# Fitting a two-helix minibinder to a YokE-like PH domain

The starting design is a 64-residue minibinder made of two helices joined by a loop. Both helices lie against the target, a YokE-like PH domain-containing protein from Bacillota.

Target sequence: MIINFFETAEGLDKRAVQGGIYHVELLKKGEEQAISLYIGESVWIIERCGIHLYAFFENPSYFGLTKIDLEDDSLILKFSFREKIEGKKSVLSIGKYKEAELRYIKEDNPITQLSTSDNQIRNIDEKVRRVQDEMKKFGFR

Starting binder: MKSLQEIAKEFKEFFKENSGEFLEFQEKDDDYDPEFLERLQKRASKQYKKFKKEIKEYQKSKKK

Modelled complex:
């Protein structure tokens, strides 16, 4: 599996060291269709996504994937910036983050999340089943 | 040779070590210090280049 962690033509996306909304997707080489895995928010996106990467490498089922998928170099796990949220941690900025996160969850339909602004699906077997079924549907495997 | 878990752990620990500075800065000021943000961006970019290099080395050693 190839990791694309906030990559641009110029290197690391500078917005990843700031706050906002980020998107985790599964791609396959030669396919245009992307599978939306996760939408999240953080005041410090790169730190939050570093934690996600570690959890994923400890156990690929963290994003509904398998050890076989991890060894498949036709698959790409992509982290990308979705929207910048300005400002410090505050009651006002927390509301902006939650509102934007919910909007992008509705837009992108990330399959490891519920339709709310809550975290991932807790049942690991259900999460793996959803991601593996979506992969089969789109010819990823 | 480092495992994928070790590479990812070092990457996240780098940012974890700096989170205190980021939070302390935000508590003291309503606006970001542009010089601090630029220094943080440079450090993050350097750490990311190291991470990419280590991932590539892991993949080469395992498959080829």
């Amino acid at each position: 599996m190839i990791i694309n962690f906030f990559e641009t033509a110029e290197g690391l996306d500078k917005r990843a060291v700031q706050g906002g909304i980020y998107h985790v997707e599964l791609l396959k080489k030669g396919e245009e269709q992307a599978i939306s895995l996760y939408i999240g928010e953080s005041v410090w996106i790169i730190e939050r996504c570093g934690i996600h990467l570690y959890a994923f490498f400890e156990n690929p089922s963290y994003f509904g994937l398998t050890k076989i998928d991890l060894e498949d170099d036709s698959l790409i796990l992509k982290f990308s910036f979705r929207e910048k949220i300005e400002g410090k941690k505050s009651v006002l900025s927390i509301g902006k983050y939650k509102e934007a996160e919910l909007r992008y969850i509705k837009e992108d339909n990330p399959i490891t999340q519920l339709s709310t602004s809550d975290n991932q699906i807790r049942n690991i077997d259900e999460k793996v089943r959803r991601v593996q079924d979506e992969m089969k549907k789109f010819g990823f495997r | 040779m480092k495992s994928l878990q070790e590479i990812a752990k070092e990457f996240k620990e780098f940012f974890k070590e700096n989170s205190g500075e980021f939070l302390e800065f935000q508590e003291k000021d309503d606006d970001y210090d542009p010089e601090f943000l630029e220094r943080l961006q440079k450090r993050a970019s350097k750490q990311y280049k190291k991470f990419k290099k280590e991932i590539k080395e892991y993949q080469k050693s395992k498959k080829k």

The first helix follows the target's surface from F57 and Y54 to W44. The second returns past the target's V17, L12 and F5 toward its N-terminus. All structures and binding effects here are computed rather than measured, and may be mistaken. Each variant is built from, and compared with, the best design so far, which we call the template.

## The W44 patch and the connecting loop

Suppose we claim that the F22Y variant and the template bind about equally. True or false? False: the variant is predicted to bind better. The binder's F22, late in the first helix, rests against the target's V43 and W44. Tyrosine keeps those contacts and adds a hydrogen bond to the V43 backbone, so the site seems to suit a ring with a polar tip. F22Y joins the template.

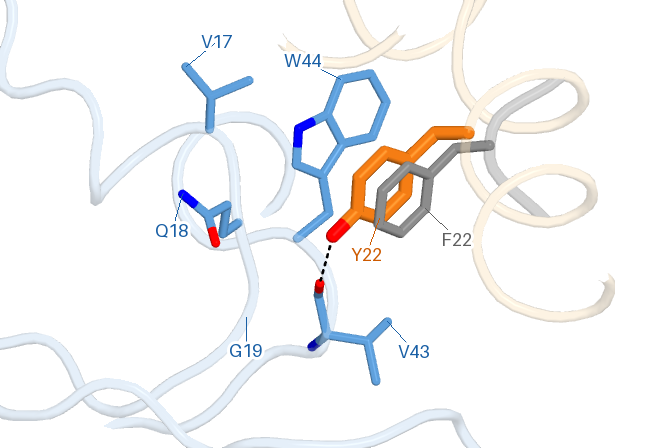
F22Y beside the target's V43 and W44, with the old side chain gray, the new one orange and target residues blue. Throughout, dashed lines are the polar contacts of just the one model drawn; the discussion ignores those that don't recur across predictions.

Do F25L and D29S together improve the fit? No, predicted binding worsens. The binder's F25 has no stable target contact, and leucine only grazes the target's V17. In the loop, serine gives up D29's contact with the target's K88. The binder's S19 and L40 also come away from W44. This variant alone cannot tell us which edit is responsible.

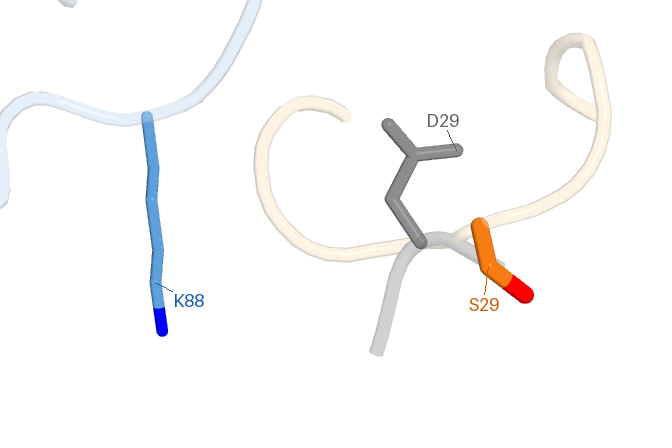
D29S and the target's K88.

If we swap in N18A, does the binder hold on any differently? Yes, its modelled hold weakens. The binder's N18 only brushes the target's W44, whereas alanine sits against it. Farther off, binder Q41 gains a hydrogen bond and binder Q5 loses its packing with the target's F57. These mixed changes offer no clear explanation.

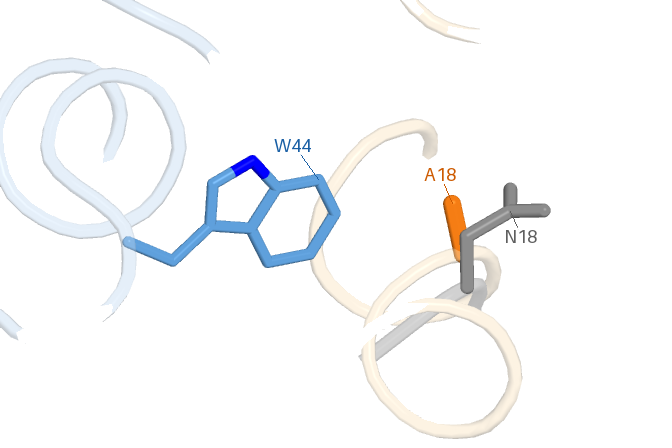
N18A next to the target's W44.

## The second helix and the target's aromatic surfaces

Up, down or flat: where does binding go after Y48P? Far down, in the prediction. The binder's Y48, midway along the second helix, lies against the target's F5 and L12 and hydrogen-bonds to E7 and the F5 backbone. With proline, the binder cannot be placed reliably. Proline removes the ring and hydroxyl and tends to break helices, and either effect could be the cause.

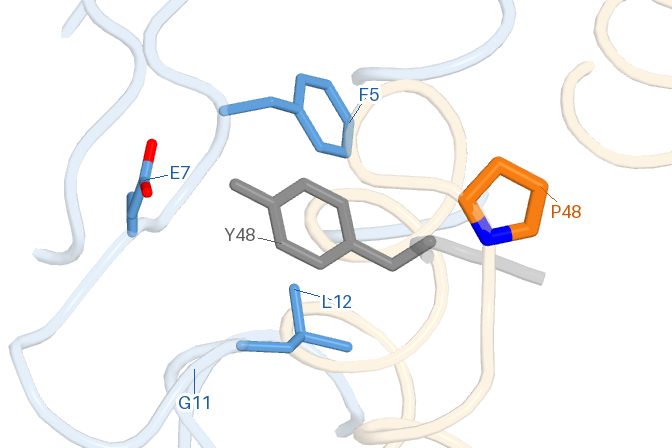
Y48P overlaid on the template's pose, near the target's F5, E7 and L12.

Following F51H and I55L, how does the binder compare with the template? It is expected to bind much worse. In the second helix, histidine loses F51's contact with the target's L53, while leucine keeps I55's contact with F57 and also reaches I3. New backbone hydrogen bonds appear, but binder K12 leaves the target's G50 and I51. A polar ring may suit this greasy spot poorly, though the edits are not tested apart.

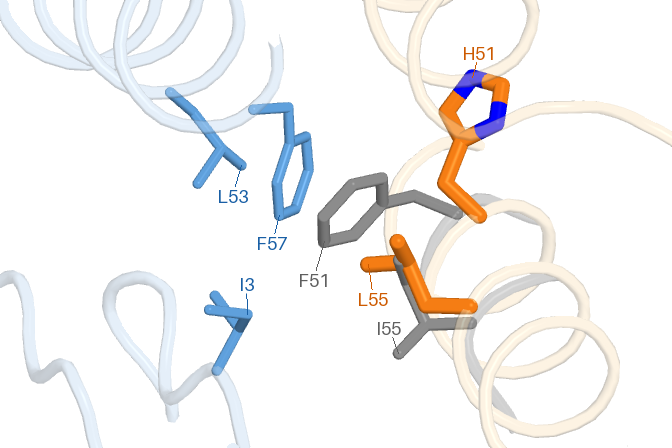
F51H and I55L with the target's I3, L53 and F57.

Is it true that a variant with L4A and Y22R binds about as well as the template? No, it is predicted to bind far worse, and has no trustworthy placement. Alanine shortens the binder's L4, which meets the target's F57 and L70. Arginine replaces the ring against V43 and W44 with a flexible, charged chain. Both ends of the first helix change at once, so we cannot divide the blame.

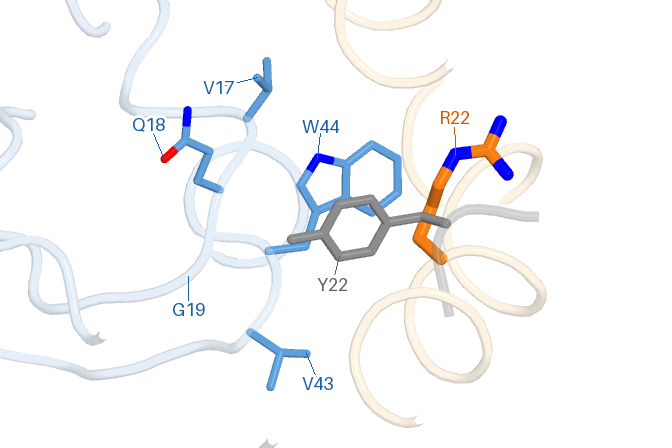
Y22R near the target's V43 and W44.

Does Y22E make the two surfaces more complementary? No, computed binding falls sharply, again without a dependable pose. Glutamate can form hydrogen bonds, but it offers the target's V43 and W44 a charge in place of a broad ring. Taken with the phenylalanine and tyrosine results, this suggests that binder position 22 needs the ring first, with the hydroxyl as a bonus.

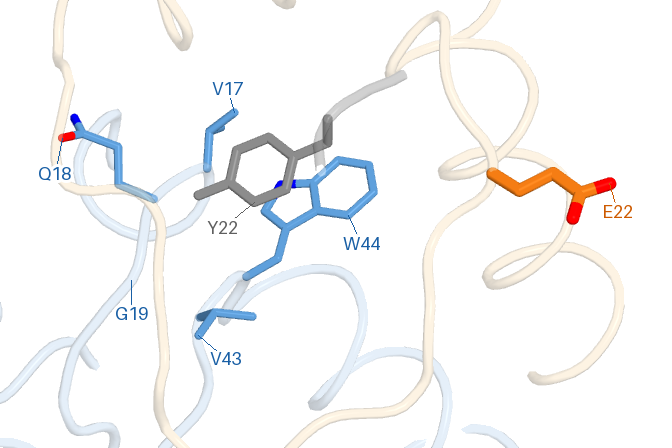
Y22E overlaid on the template's pose, beside the target's V43 and W44.

With K52Y swapped in, does the grip change? Yes, the predicted grip is much weaker. The binder's K52, in the second helix, forms a salt bridge with the target's E7. Tyrosine hydrogen-bonds to E7 and lies against L12, but cannot pair charges. Binder Y48 and F51 gain contacts while the first helix sheds some. Losing the salt bridge and shifting the fit plausibly cost more than the ring adds.

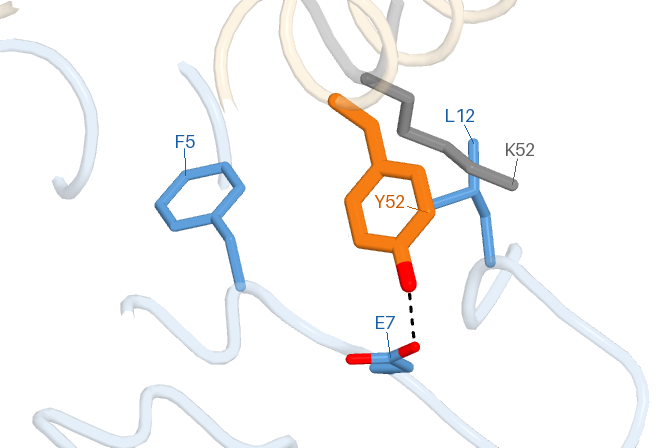
K52Y with the target's F5, E7 and L12, the earlier binder overlaid on the variant's pose.

After L4F and D29Q, is binding up, down or flat? The model puts it far down. Phenylalanine meets the same target residues as leucine, F57 and L70. Glutamine only skims the target's K88, which D29 rests against, and binder Q5 loses touch with the target's E58. Crowding or the lost negative charge could matter, but such modest contact changes leave the size of the drop unexplained.

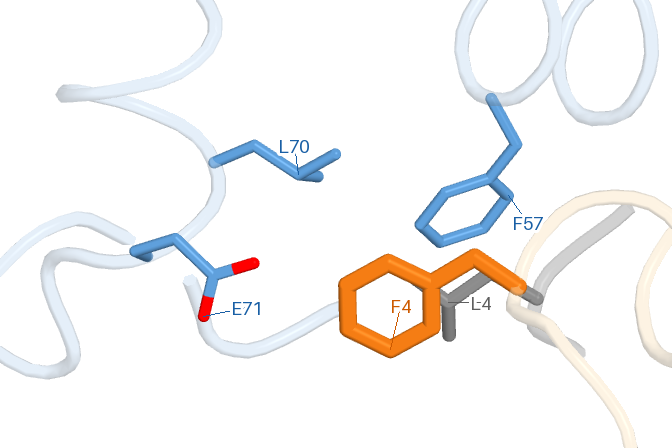
L4F among the target's F57, L70 and E71.

## The rim of the interface

How does a variant carrying K16R and L40M compare with the template? Its predicted binding is comparable. At binder position 16, lysine and arginine both merely graze the target's E47, with arginine also brushing I51. In the second helix, methionine covers the target's V17 and W44 as leucine does. Both edits conserve the chemistry, and the template stays as it is.

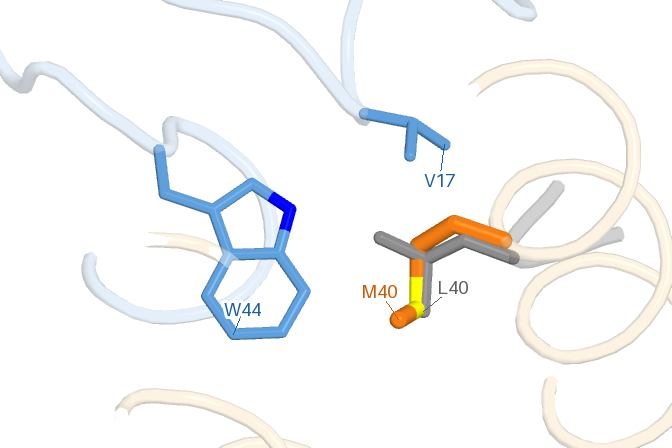
L40M with the target's V17 and W44.

True or false: F25L by itself leaves binding about the same? False, the variant is predicted to bind worse. Neither side chain has a lasting target contact, yet the binder's Y22 loses its packing against the target's V43. F25 may therefore support the neighbouring part of the binder. This edit could also be enough to explain the decline when it is paired with D29S.

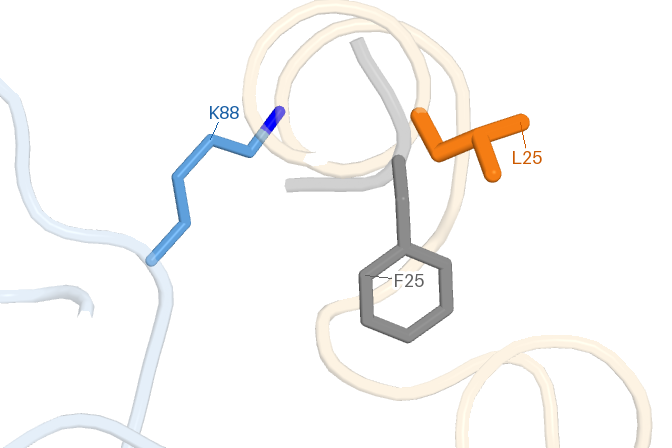
F25L and the target's K88.

Does Q59H improve the match with the target? No, computed binding is essentially unchanged. Near the end of the second helix, glutamine and histidine both hydrogen-bond to the backbone of the target's M1. Either polar side chain seems able to do the job, and Q59 stays.

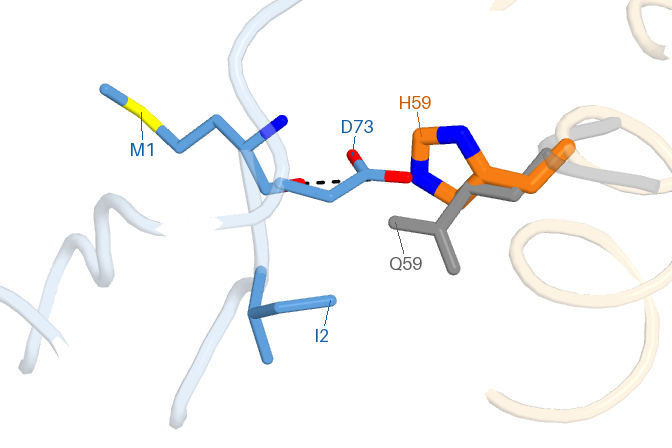
Q59H near the target's M1, I2 and D73.

If we bring in K9E and K62E, does the binder hold on differently? Yes, it is expected to lose much of its hold. Binder position 9 still touches the target's Y54, while position 62 loses a faint contact with E71. Binder L4 and Q5 pull away from the target's L70 and F57, respectively. With the target's E58 and E71 in this region, added negative charge may be repelled, although neither reversal is tested alone.

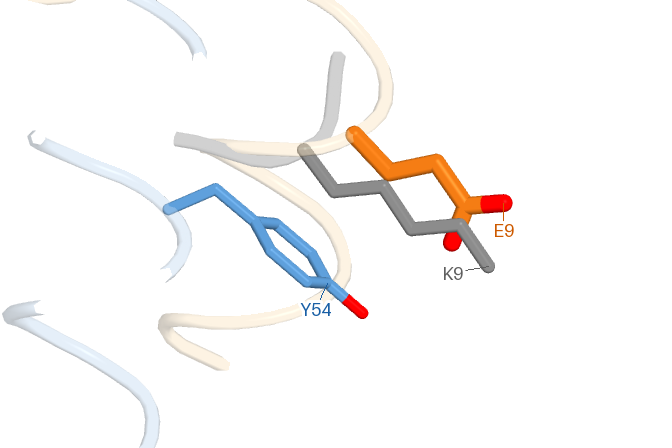
K9E beside the target's Y54.

## Along the target's E47–E58 helix and across to L12

Does K12A send binding up, down or nowhere? Down, by the prediction. The binder's K12, in the middle of the first helix, stretches across the target's G50, I51 and Y54, whereas alanine reaches only G50. Lysine has a long hydrocarbon stem beneath its charge, and that stem probably supplies useful packing here.

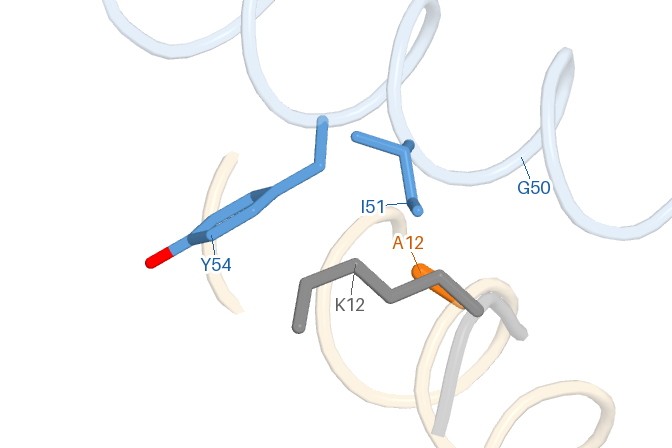
K12A with the target's G50, I51 and Y54.

Following Q5I and S19R, where does the binder stand against the template? It is predicted to bind better. Isoleucine gives up Q5's hydrogen bond to the target's F57 backbone, but keeps contact with F57 and E58 and adds Y54. Arginine keeps S19's contact with W44 and forms a salt bridge with the target's E47. Nonpolar surface meets aromatic rings and opposite charges pair, so either edit could help. Both enter the template.

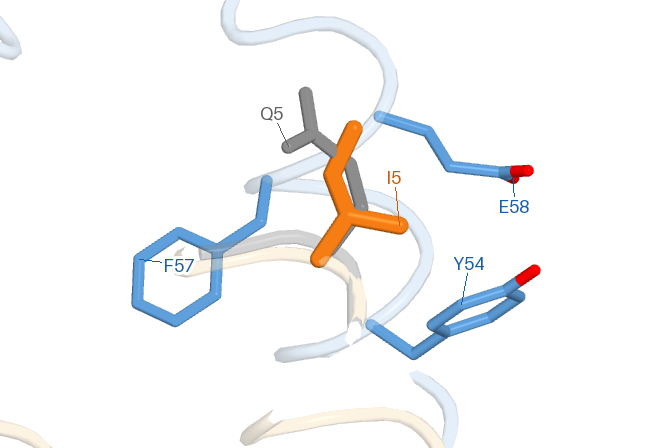
Q5I against the target's Y54, F57 and E58.

Suppose we claim that F51I makes little difference to binding. Is that so? No, modelled binding improves. Isoleucine only brushes the target's L53, which phenylalanine rests against, but binder A8 now reaches L53. Binder E27 gains contact with the target's K88, and Y48 settles against E7 while losing its hydrogen bond to F5. A smaller side chain that is still nonpolar may let the helices seat better. F51I is carried forward.

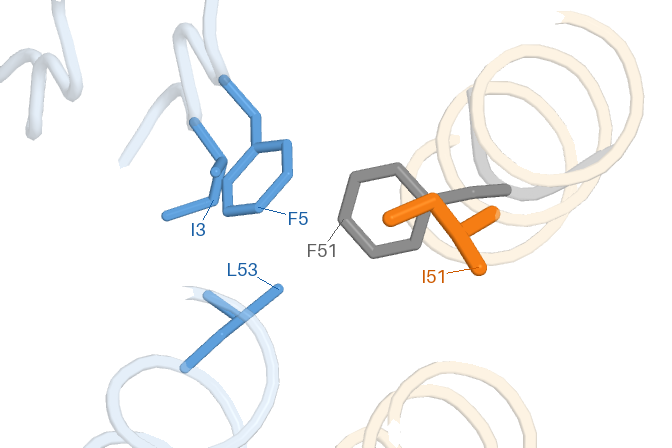
F51I near the target's I3, F5 and L53.

Does I5E give a more complementary interface? No, predicted binding worsens. Glutamate loses isoleucine's contact with the target's F57 and puts a negative charge close to the target's E58. The second helix gains backbone hydrogen bonds, but binder A8, F11 and K12 all lose some packing. Repulsion and reduced nonpolar contact are the likely costs.

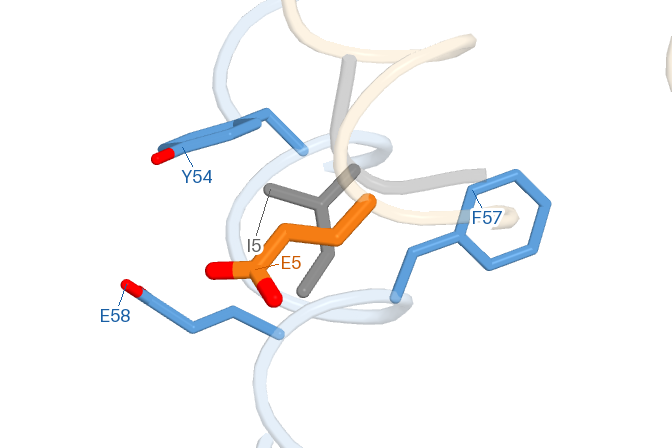
I5E beside the target's Y54, F57 and E58.

What happens to the hold if we swap in I5E together with Q41A? In the model, it weakens greatly. Glutamate again sits near the target's E58, now missing both Y54 and F57. In the second helix, alanine still touches the target's K14 and V17, and binder E38 gains a salt bridge with K14. The drop exceeds that of I5E alone, which suggests that Q41 contributes in this setting, though the contacts do not clearly show how.

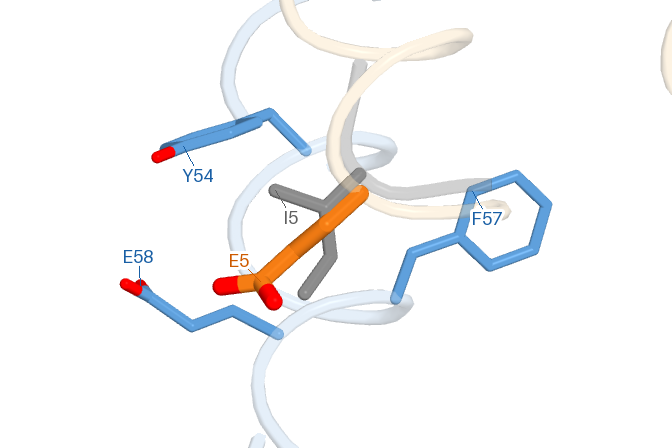
I5E in the paired variant, with the target's Y54, F57 and E58.

Up, down or flat after S45Q? Flat, as predicted by the model. The binder's S45, in the second helix, just skims the target's L12, and the longer glutamine hydrogen-bonds to its backbone. The new bond may only repay the cost of displacing water and fixing a flexible side chain. S45 stays.

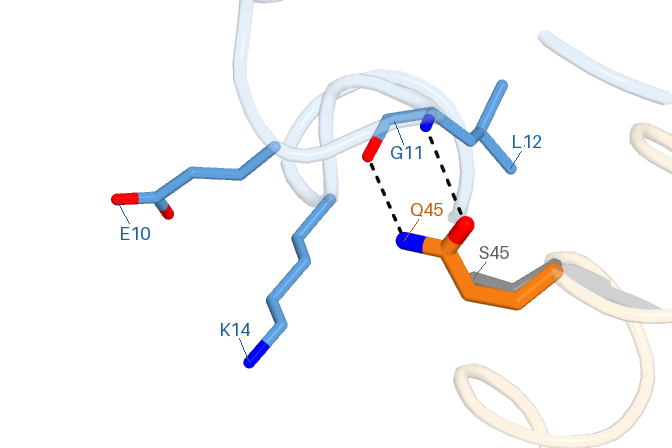
S45Q near the target's G11, L12 and K14.

## The whole interface

The best design overall carries Q5I, S19R, F22Y and F51I. It is predicted to bind far better than the starting design, and its interface is modelled with confidence.

Final binder: MKSLIEIAKEFKEFFKENRGEYLEFQEKDDDYDPEFLERLQKRASKQYKKIKKEIKEYQKSKKK

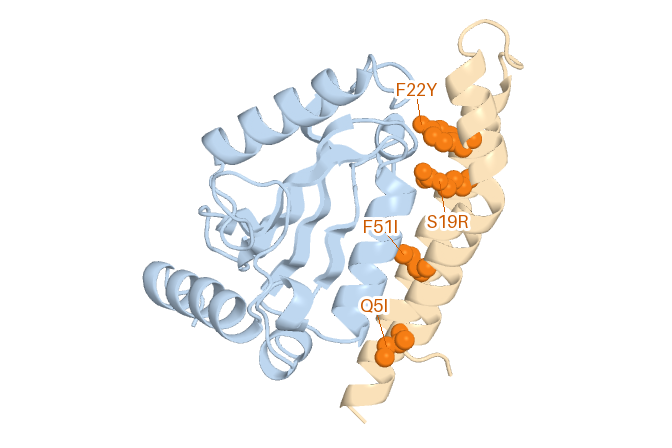
The final complex, with the target pale blue, the binder pale orange and the side chains that differ from the start as orange spheres.

The predictions favor a first helix that covers the target from F57 to V43 with nonpolar surface. On the binder, that means isoleucine at position 5, a long side chain at 12 and an aromatic ring at 22, preferably tyrosine. Binder L4, A8, F11 and F15 fill out this face, and F25 appears to support it from outside the interface.

On the second helix, they favor keeping Y48 against the target's F5, E7 and L12, with a compact nonpolar residue at binder position 51. Positive side chains suit the target's acidic residues: binder K52 pairs with E7, and R19 with E47, though R19 is only tested alongside Q5I. Binder positions 16, 40, 45 and 59 tolerate the similar or polar replacements tried.

The predictions argue against negative charge near the target's E58 or on its V43–W44 patch, against proline at binder position 48, and against trimming binder N18 or K12 to alanine. An extra contact or hydrogen bond counts for little unless the rest of the binder stays well seated.